Side-chain edits to a nanobody directed at an Andrewesvirinae phage protein

Target, a phage protein from Andrewesvirinae (possibly one domain of it): MVKTTNKQFMENLETSVAEGNNVKVHYENKYKNAVMIINGEVKEVTDNIELGQIRQFEQVIELVIAY

Starting binder, a nanobody (VHH) of 126 residues: EVQLLESGGGLVQAGDSLRLSCAASGRTSRIFYMGWFRQAPGKEREFVAAILWRTGRTYYADSVKGRFTISRDNAKNTVYLQMNSLKPEDTAIYYCAADTRFGSISERLKKGFNYWGQGTQVTVSS

Predicted starting complex, target first:
């Protein structure tokens, strides 16, 4: 599990989607942090990310939001 | 909407190089892929190369690997296709394409991209 910048997190998400992986993101709204899970393995975490950046992909990833 | 304008086509001899350009305009912030396809007379349109717009990850048809390079200039909203070691078999109308939908490259290749240029002719004589 690797902590990344918001930019790198989003680029890895986009690449994973493009390559046909199963992408899941767990988002904690209270703390504004996210965990990316690719094909069942936790890969990346980031903090200080706005939900809106991730939500644009909701039709092609599994997005789980904790409020 | 996205508009695409190709340039750079022409008549060259086998072994020559040629660089195609495609400028995107309109709602370009939504572009997820850009790419190149080609269609030879009497044949189905085929995939040549694509680029994942924001990351720069590239994808190539086997027939062009090692000879063609796709690249991008995000500031100019422009994609390029550098075609080296051209063969008569590369003769075709080359189409720039863009897609604004998130999804896998294999799905896009099966279903097609949703924005297309008008094409530019490349003719490679022997």
């Amino acid at each position: 599990m690797v902590k990344t910048t918001n930019k790198q997190f989003m680029e890895n998400l986009e690449t994973s989607v493009a390559e046909g992986n199963n992408v899941k993101v767990h988002y904690e709204n209270k703390y504004k942090n996210a965990v990316m899970i690719i094909n069942g393995e936790v890969k990346e975490v980031t903090d200080n990310i706005e939900l809106g950046q991730i939500r644009q992909f909701e039709q092609v990833i599994e997005l789980v939001i904790a409020y | 909407e996205v508009q695409l304008l190709e340039s750079g086509g022409g008549l060259v001899q086998a072994g020559d190089s040629l660089r195609l350009s495609c400028a995107a305009s309109g709602r370009t912030s939504r572009i997820f892929y850009m790419g190149w396809f080609r269609q030879a007379p009497g044949k189905e349109r085929e995939f040549v190369a694509a680029i994942l717009w924001r990351t720069g990850r590239t994808y190539y048809a086997d027939s062009v690997k090692g000879r063609f390079t796709i690249s991008r200039d995000n500031a100019k909203n422009t994609v390029y296709l550098q075609m080296n070691s051209l063969k008569p078999e590369d003769t075709a109308i080359y189409y720039c394409a863009a897609d604004t939908r998130f999804g896998s490259i294999s799905e896009r290749l099966k279903k097609g991209f949703n924005y297309w240029g008008q094409g530019t002719q490349v003719t490679v004589s022997s």

The site on the target comprises the helical residues Glu11, Glu14, Thr15, Val17, Ala18, Glu19, Gln56 and Phe57, and the loop residues Gly20 and Val60. The nanobody approaches it with all three complementarity-determining loops, CDR1 to CDR3. Numbering is sequential along each chain and follows no antibody scheme. Every structure and effect reported here is computed, not measured. Each round edits the best binder so far, called the reference, and is compared with it.

In round 1, the predicted binding call for Phe102→Gly is a large loss. In the reference, this CDR3 ring lies against the target's Gln56, Phe57 and Val60. Glycine removes the side chain and loosens the backbone, and the complex can no longer be modelled with confidence. Covering this largely nonpolar patch is probably an important part of the interface.

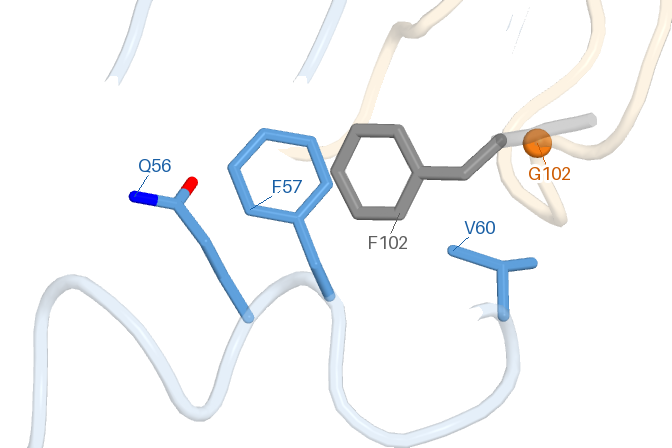
Phe102→Gly near target Gln56, Phe57 and Val60, with the old side chain in gray, the new residue in orange and target residues in blue. The close-ups each come from a single predicted structure, whose polar contacts are dashed; the text counts only contacts that most of the models share.

Round 2 makes Ile105→Gln, with weakened binding as the predicted consequence. This CDR3 residue forms a backbone-to-backbone hydrogen bond with the target's Ala18. Glutamine keeps the bond and adds contact with the same alanine, so the contacts do not explain the loss. A polar amide may suit the position less well than a hydrophobic side chain.

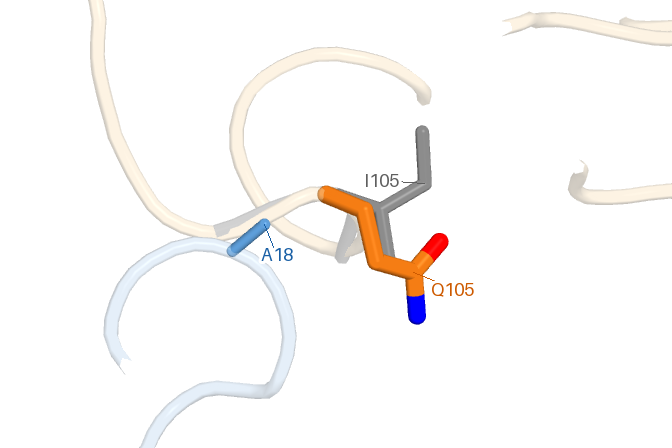
Ile105→Gln beside target Ala18.

With Tyr33→Pro in place in round 3, predicted binding is weaker than for the reference. The CDR1 tyrosine rests against the target's Ala18, whereas the proline variant has no reliable placement on the target. Proline both removes the aromatic surface and constrains the backbone, and either could be responsible.

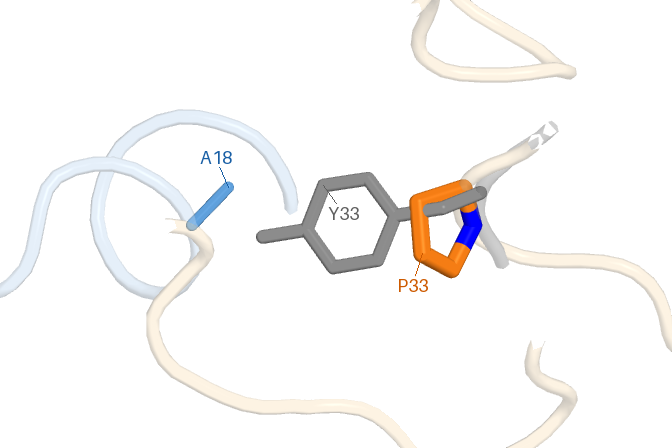
Tyr33→Pro beside target Ala18.

In round 4, Arg54→Tyr seems to diminish predicted affinity sharply. Arg54, in CDR2, forms a salt bridge with the target's Glu14. Tyrosine has no positive charge to offer that carboxylate, and the binding mode becomes uncertain, which suggests that the charge pair helps to position the loop.

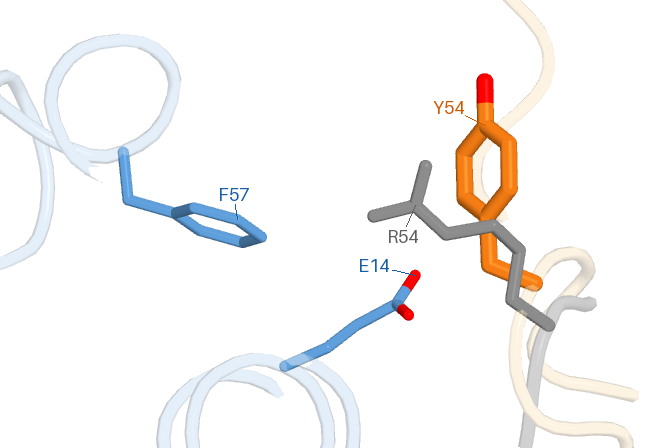
Arg54→Tyr with target Glu14 and Phe57.

The computed call for Tyr59→Phe in round 5 is a gain. The CDR2 tyrosine only grazes the target's Ala18 and Glu19, while phenylalanine settles against both. The binder's neighbouring Arg57 also gains close contact with Thr15 and Glu19 of the target. Removing the hydroxyl plausibly lets the ring sit closer without burying a polar group. The edit is carried into the reference.

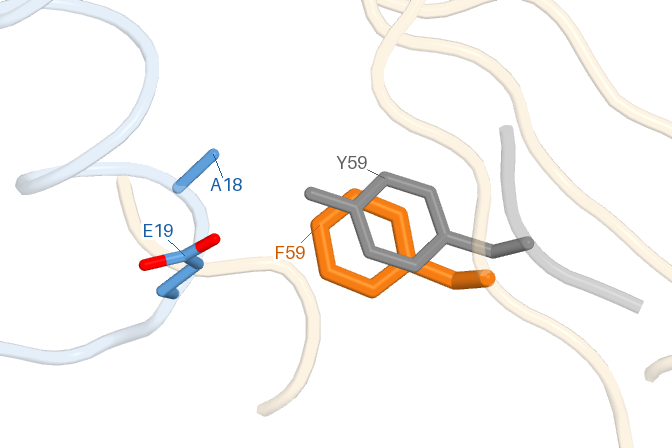
Tyr59→Phe beside target Ala18 and Glu19.

The modelled consequence of Phe102→Trp in round 6 is weakened binding. Tryptophan meets the same target residues as phenylalanine, namely Gln56, Phe57 and Val60, so the contacts give no clear cause. Taken with the glycine result, this suggests a patch that favors a ring but accommodates the smaller phenyl group better than an indole.

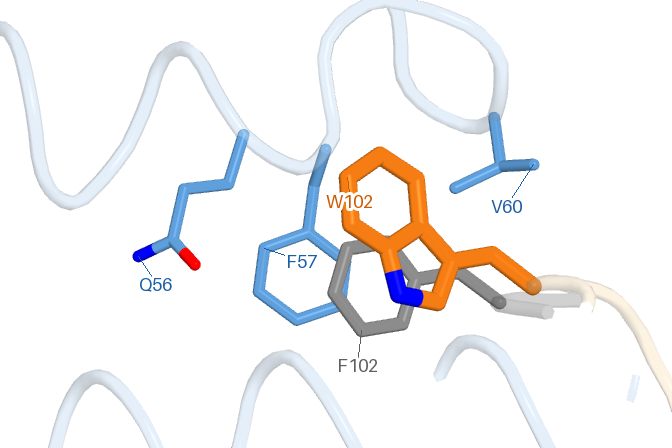
Phe102→Trp with target Gln56, Phe57 and Val60.

Round 7 puts Leu52→Ser in place, and binding is expected to be far weaker than for the reference. The CDR2 leucine lies against Thr15 and Ala18 on the target helix. With serine, no dependable complex emerges. A short polar side chain presumably leaves the methyl groups of those residues uncovered.

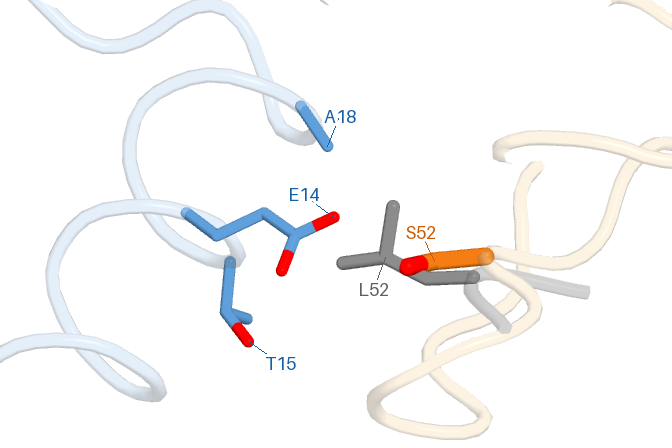
Leu52→Ser with target Glu14, Thr15 and Ala18.

Tyr33→Phe, in round 8, seems to enhance the modelled affinity. Both rings contact the target's Ala18, and the contacts alone do not account for the difference. One reading is that the ring does the useful work, while the hydroxyl is costly to withdraw from water. The reference now carries Tyr33→Phe + Tyr59→Phe.

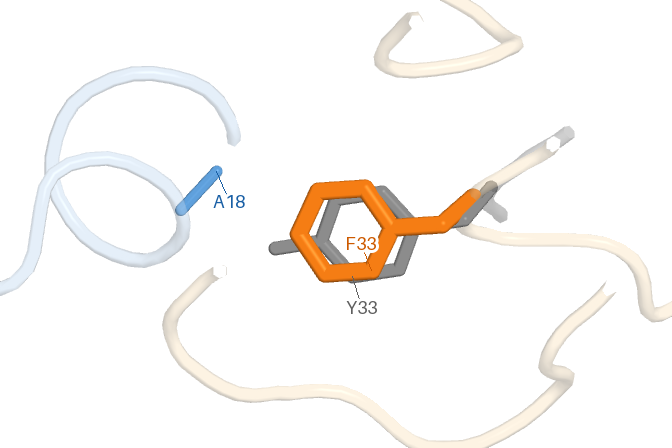
Tyr33→Phe beside target Ala18.

For Phe32→Trp in round 9, the predicted call is a gain. Phenylalanine at this CDR1 position contacts only Glu14 of the target. Tryptophan keeps that contact and extends to the target's Val17 and Phe57, bridging two helical segments. The added nonpolar surface is the likely source of the benefit, and the edit joins the other two in the reference.

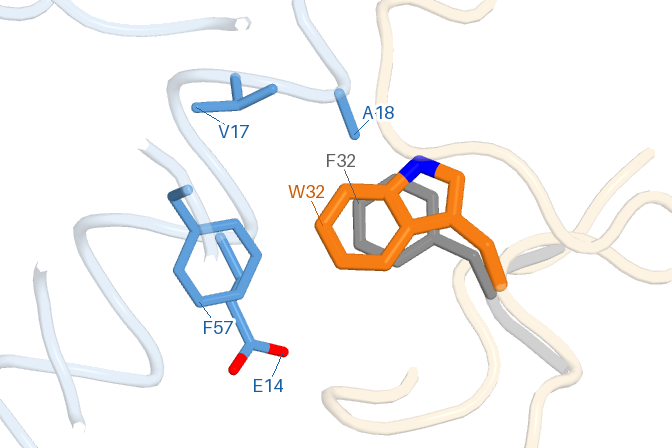
Phe32→Trp with target Glu14, Val17, Ala18 and Phe57.

Round 10 introduces Ser104→Leu, whose computed consequence is greatly weakened binding. The CDR3 serine sits at the edge of contact with the target's Val17, Ala18, Glu19 and Gly20, where the helix ends. The leucine variant cannot be placed with confidence. There is probably little room here, and added bulk could disturb the adjacent backbone hydrogen bond made by the binder's Ile105.

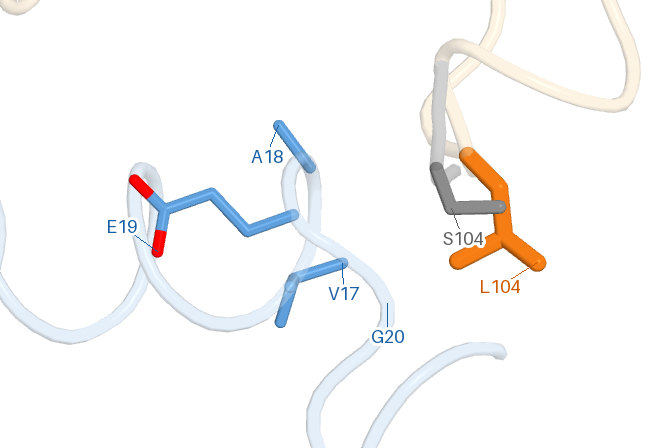
Ser104→Leu with target Val17, Ala18, Glu19 and Gly20.

With Phe33→Leu in round 11, modelled binding is far weaker than for the reference. The ring that covers the target's Ala18 gives way to a branched aliphatic group, and the bound arrangement becomes uncertain. Hydrophobicity alone therefore appears insufficient, and the flat shape of the ring probably matters.

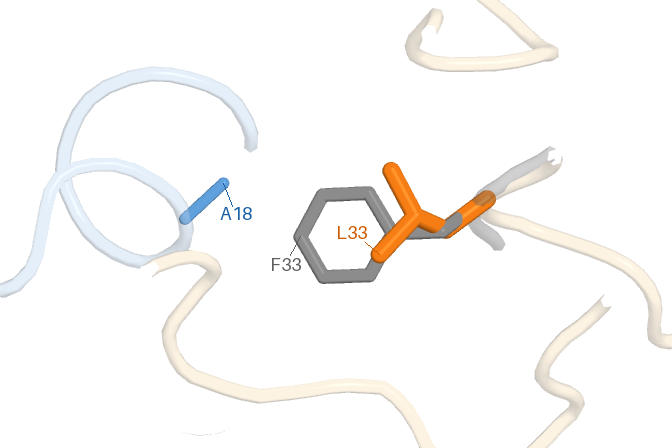
Phe33→Leu beside target Ala18.

In round 12, Ile105→Met seems to leave predicted affinity intact. The hydrogen bond to the target's Ala18 persists, as befits an interaction between main-chain atoms. That methionine is tolerated where glutamine is not is consistent with a preference for a nonpolar side chain. The reference retains isoleucine.

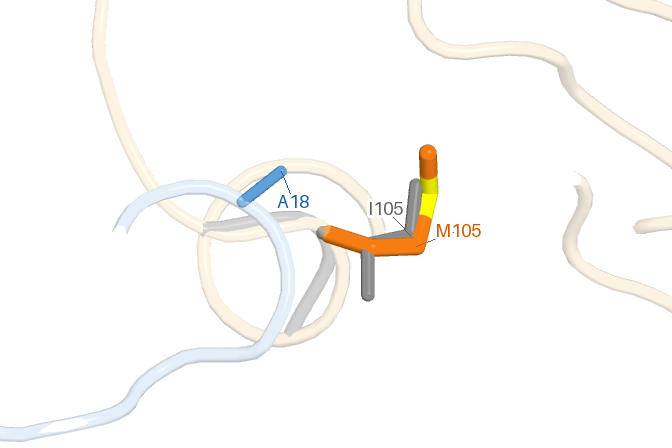
Ile105→Met beside target Ala18.

The predicted call for Phe59→Tyr in round 13 is a loss. The restored hydroxyl hydrogen-bonds to the target's Glu19, but the ring gives up its contact with Ala18. Elsewhere in CDR2, Leu52 loses contact with the target's Glu14, Thr55 loses its hydrogen bond to Thr15, and Arg57 lies less closely against Glu19. The new hydrogen bond apparently does not repay a looser fit across the loop, in agreement with round 5.

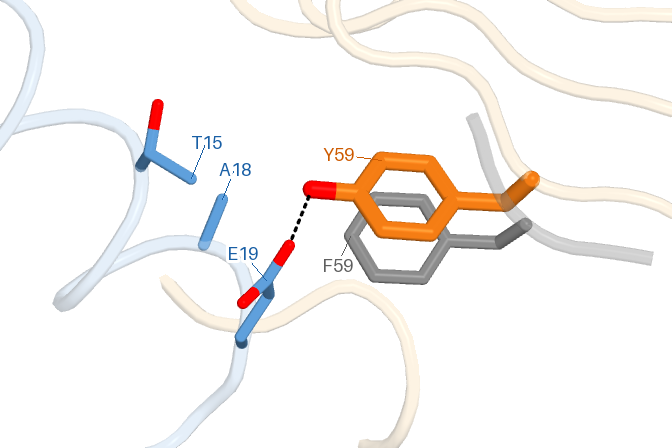
Phe59→Tyr with target Thr15, Ala18 and Glu19.

The expected consequence of Leu52→Val in round 14 is weakened binding. In the current reference, leucine spans Glu14, Thr15 and Ala18 of the target. The shorter valine only just reaches Ala18, and a new contact between the binder's Trp32 and that alanine does not make up the difference. Valine costs less than serine did, suggesting that both reach and nonpolar character count.

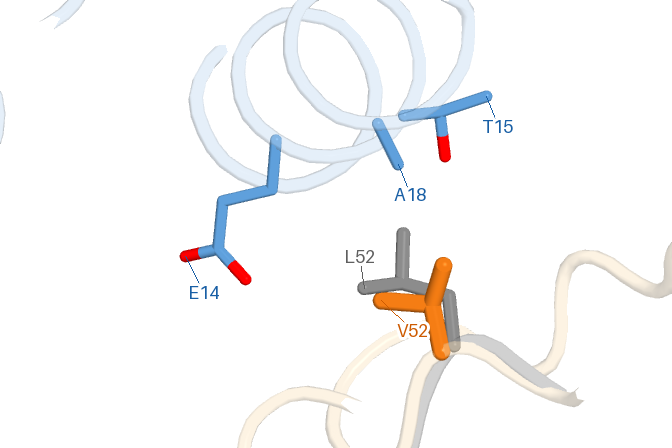
Leu52→Val with target Glu14, Thr15 and Ala18.

With Gly103→Asn in round 15, computed binding is about the same as for the reference. Both residues at this CDR3 position make only marginal contact with the target's Val17, Ala18 and Val60. The added amide seems neither to obstruct the interface nor to find a useful partner, and the reference keeps glycine.

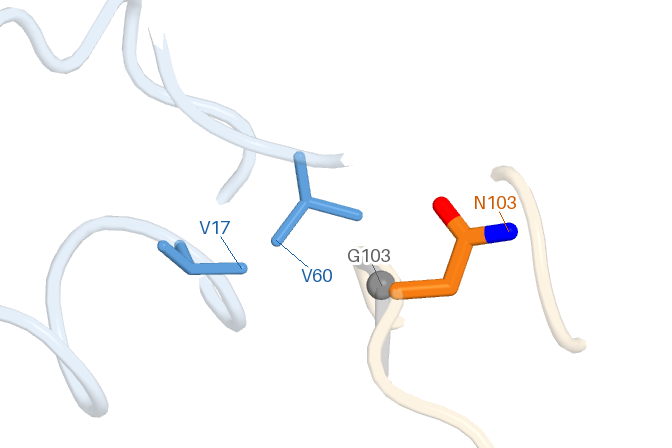
Gly103→Asn near target Val17 and Val60.

In round 16, Arg57→Tyr seems to diminish the modelled affinity. The CDR2 arginine lies along the target's Thr15 and Glu19 and forms a salt bridge with the latter. Tyrosine keeps both contacts but substitutes a hydrogen bond for the salt bridge. A neutral donor is apparently a poorer partner for this carboxylate.

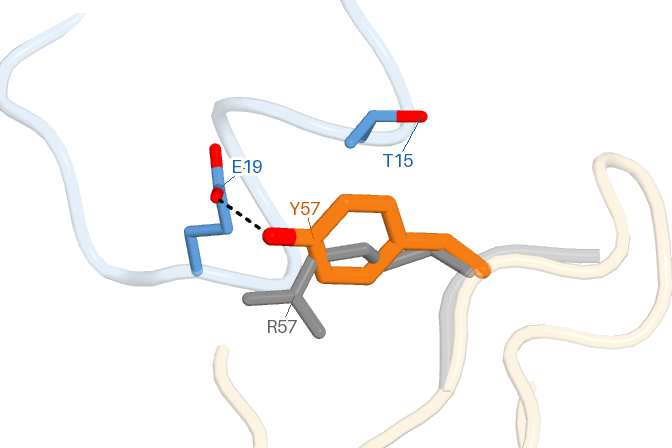
Arg57→Tyr with target Thr15 and Glu19.

The computed call for Arg57→Phe in round 17 is a loss. The binder's new ring still meets Thr15 and Glu19 of the target, but offers the glutamate no polar interaction. Since both aromatic replacements preserve contact and remove the charge, the salt bridge is the likeliest advantage of arginine.

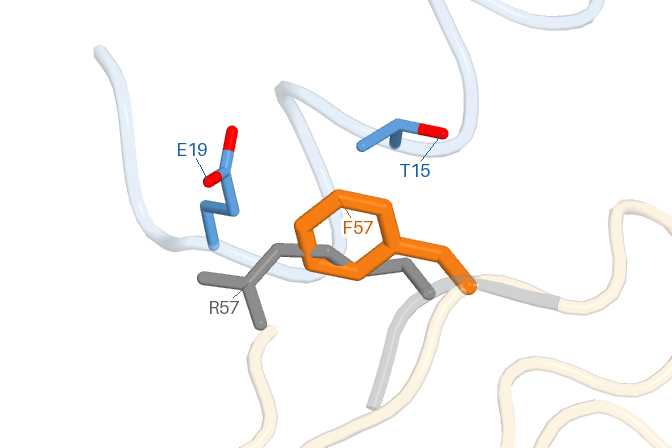
Arg57→Phe with target Thr15 and Glu19.

Round 18 makes Phe33→Trp, and the predicted consequence is greatly weakened binding. The indole still contacts the target's Ala18, but the surrounding interface shifts. The binder's Trp32 loses target Val17 and its Leu52 loses target Thr15, while its Phe102 picks up target Glu14 and Val17. The larger ring probably displaces its neighbours, so position 33 appears to be selective for size as well as shape.

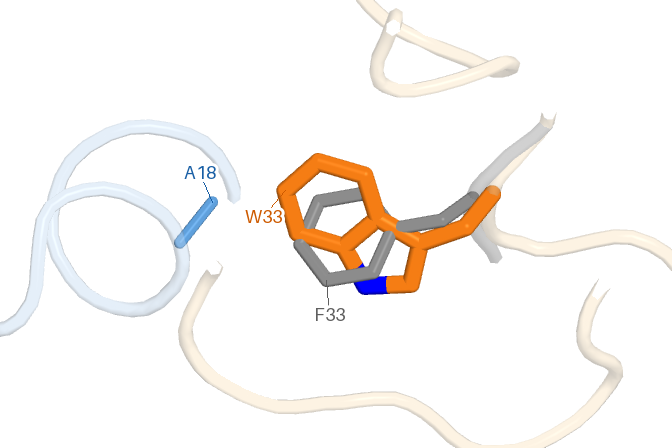
Phe33→Trp beside target Ala18.

With Trp32→Asn in round 19, predicted binding is far weaker than for the reference. Tryptophan covers Glu14, Val17 and Phe57 of the target, whereas asparagine merely brushes Glu14. The order of preference, tryptophan over phenylalanine over asparagine, follows the amount of surface each side chain can offer this patch.

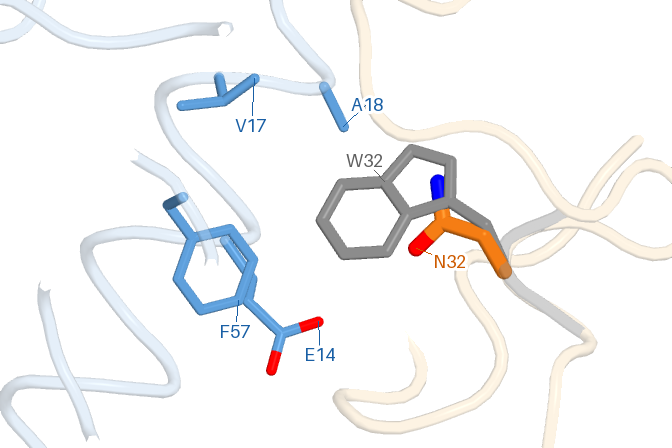
Trp32→Asn with target Glu14, Val17, Ala18 and Phe57.

The best design overall is the reference established in round 9, carrying Phe32→Trp + Tyr33→Phe + Tyr59→Phe. It is predicted to bind far better than the starting nanobody, and its interface is modelled with confidence.

Final binder: EVQLLESGGGLVQAGDSLRLSCAASGRTSRIWFMGWFRQAPGKEREFVAAILWRTGRTFYADSVKGRFTISRDNAKNTVYLQMNSLKPEDTAIYYCAADTRFGSISERLKKGFNYWGQGTQVTVSS

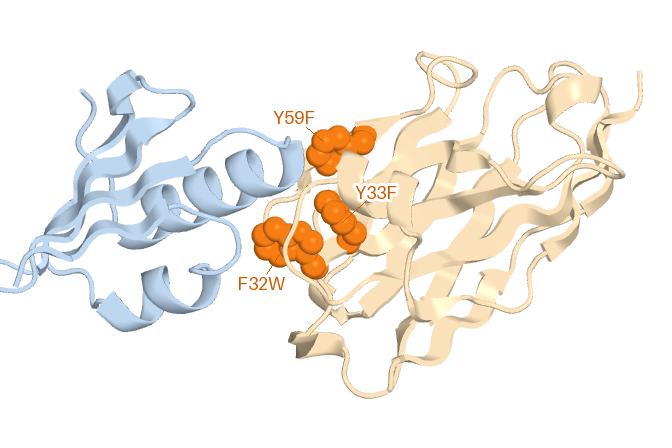
The whole final complex, with the target in pale blue, the binder in pale orange and the side chains that differ from the start as orange spheres.

For this target, the predictions favor a closely fitted nonpolar centre flanked by positive charges. The target's Ala18 is the focus, enclosed by phenylalanines at binder positions 33 and 59 and a leucine at 52, which also reaches target Glu14 and Thr15. Binder position 32 is best served by tryptophan, spanning target Glu14, Val17 and Phe57, and position 102 by phenylalanine, against target Phe57 and Val60. Arginines at binder positions 54 and 57 pair with target Glu14 and Glu19, respectively. The binder's Thr55 contacts target Glu11 and hydrogen-bonds to Thr15, although no edit tests its contribution. Binder position 105 supplies a backbone hydrogen bond to Ala18 and accepts isoleucine or methionine, while 103 accepts glycine or asparagine.

The predictions disfavor ring hydroxyls at binder positions 33 and 59, tryptophan at 33 or 102, leucine in place of the small serine at 104, and glutamine at 105. They also disfavor smaller side chains at 32, 33, 52 and 102, and the exchange of either arginine for a neutral ring. Extra bulk is favored only at position 32, where it reaches new target surface.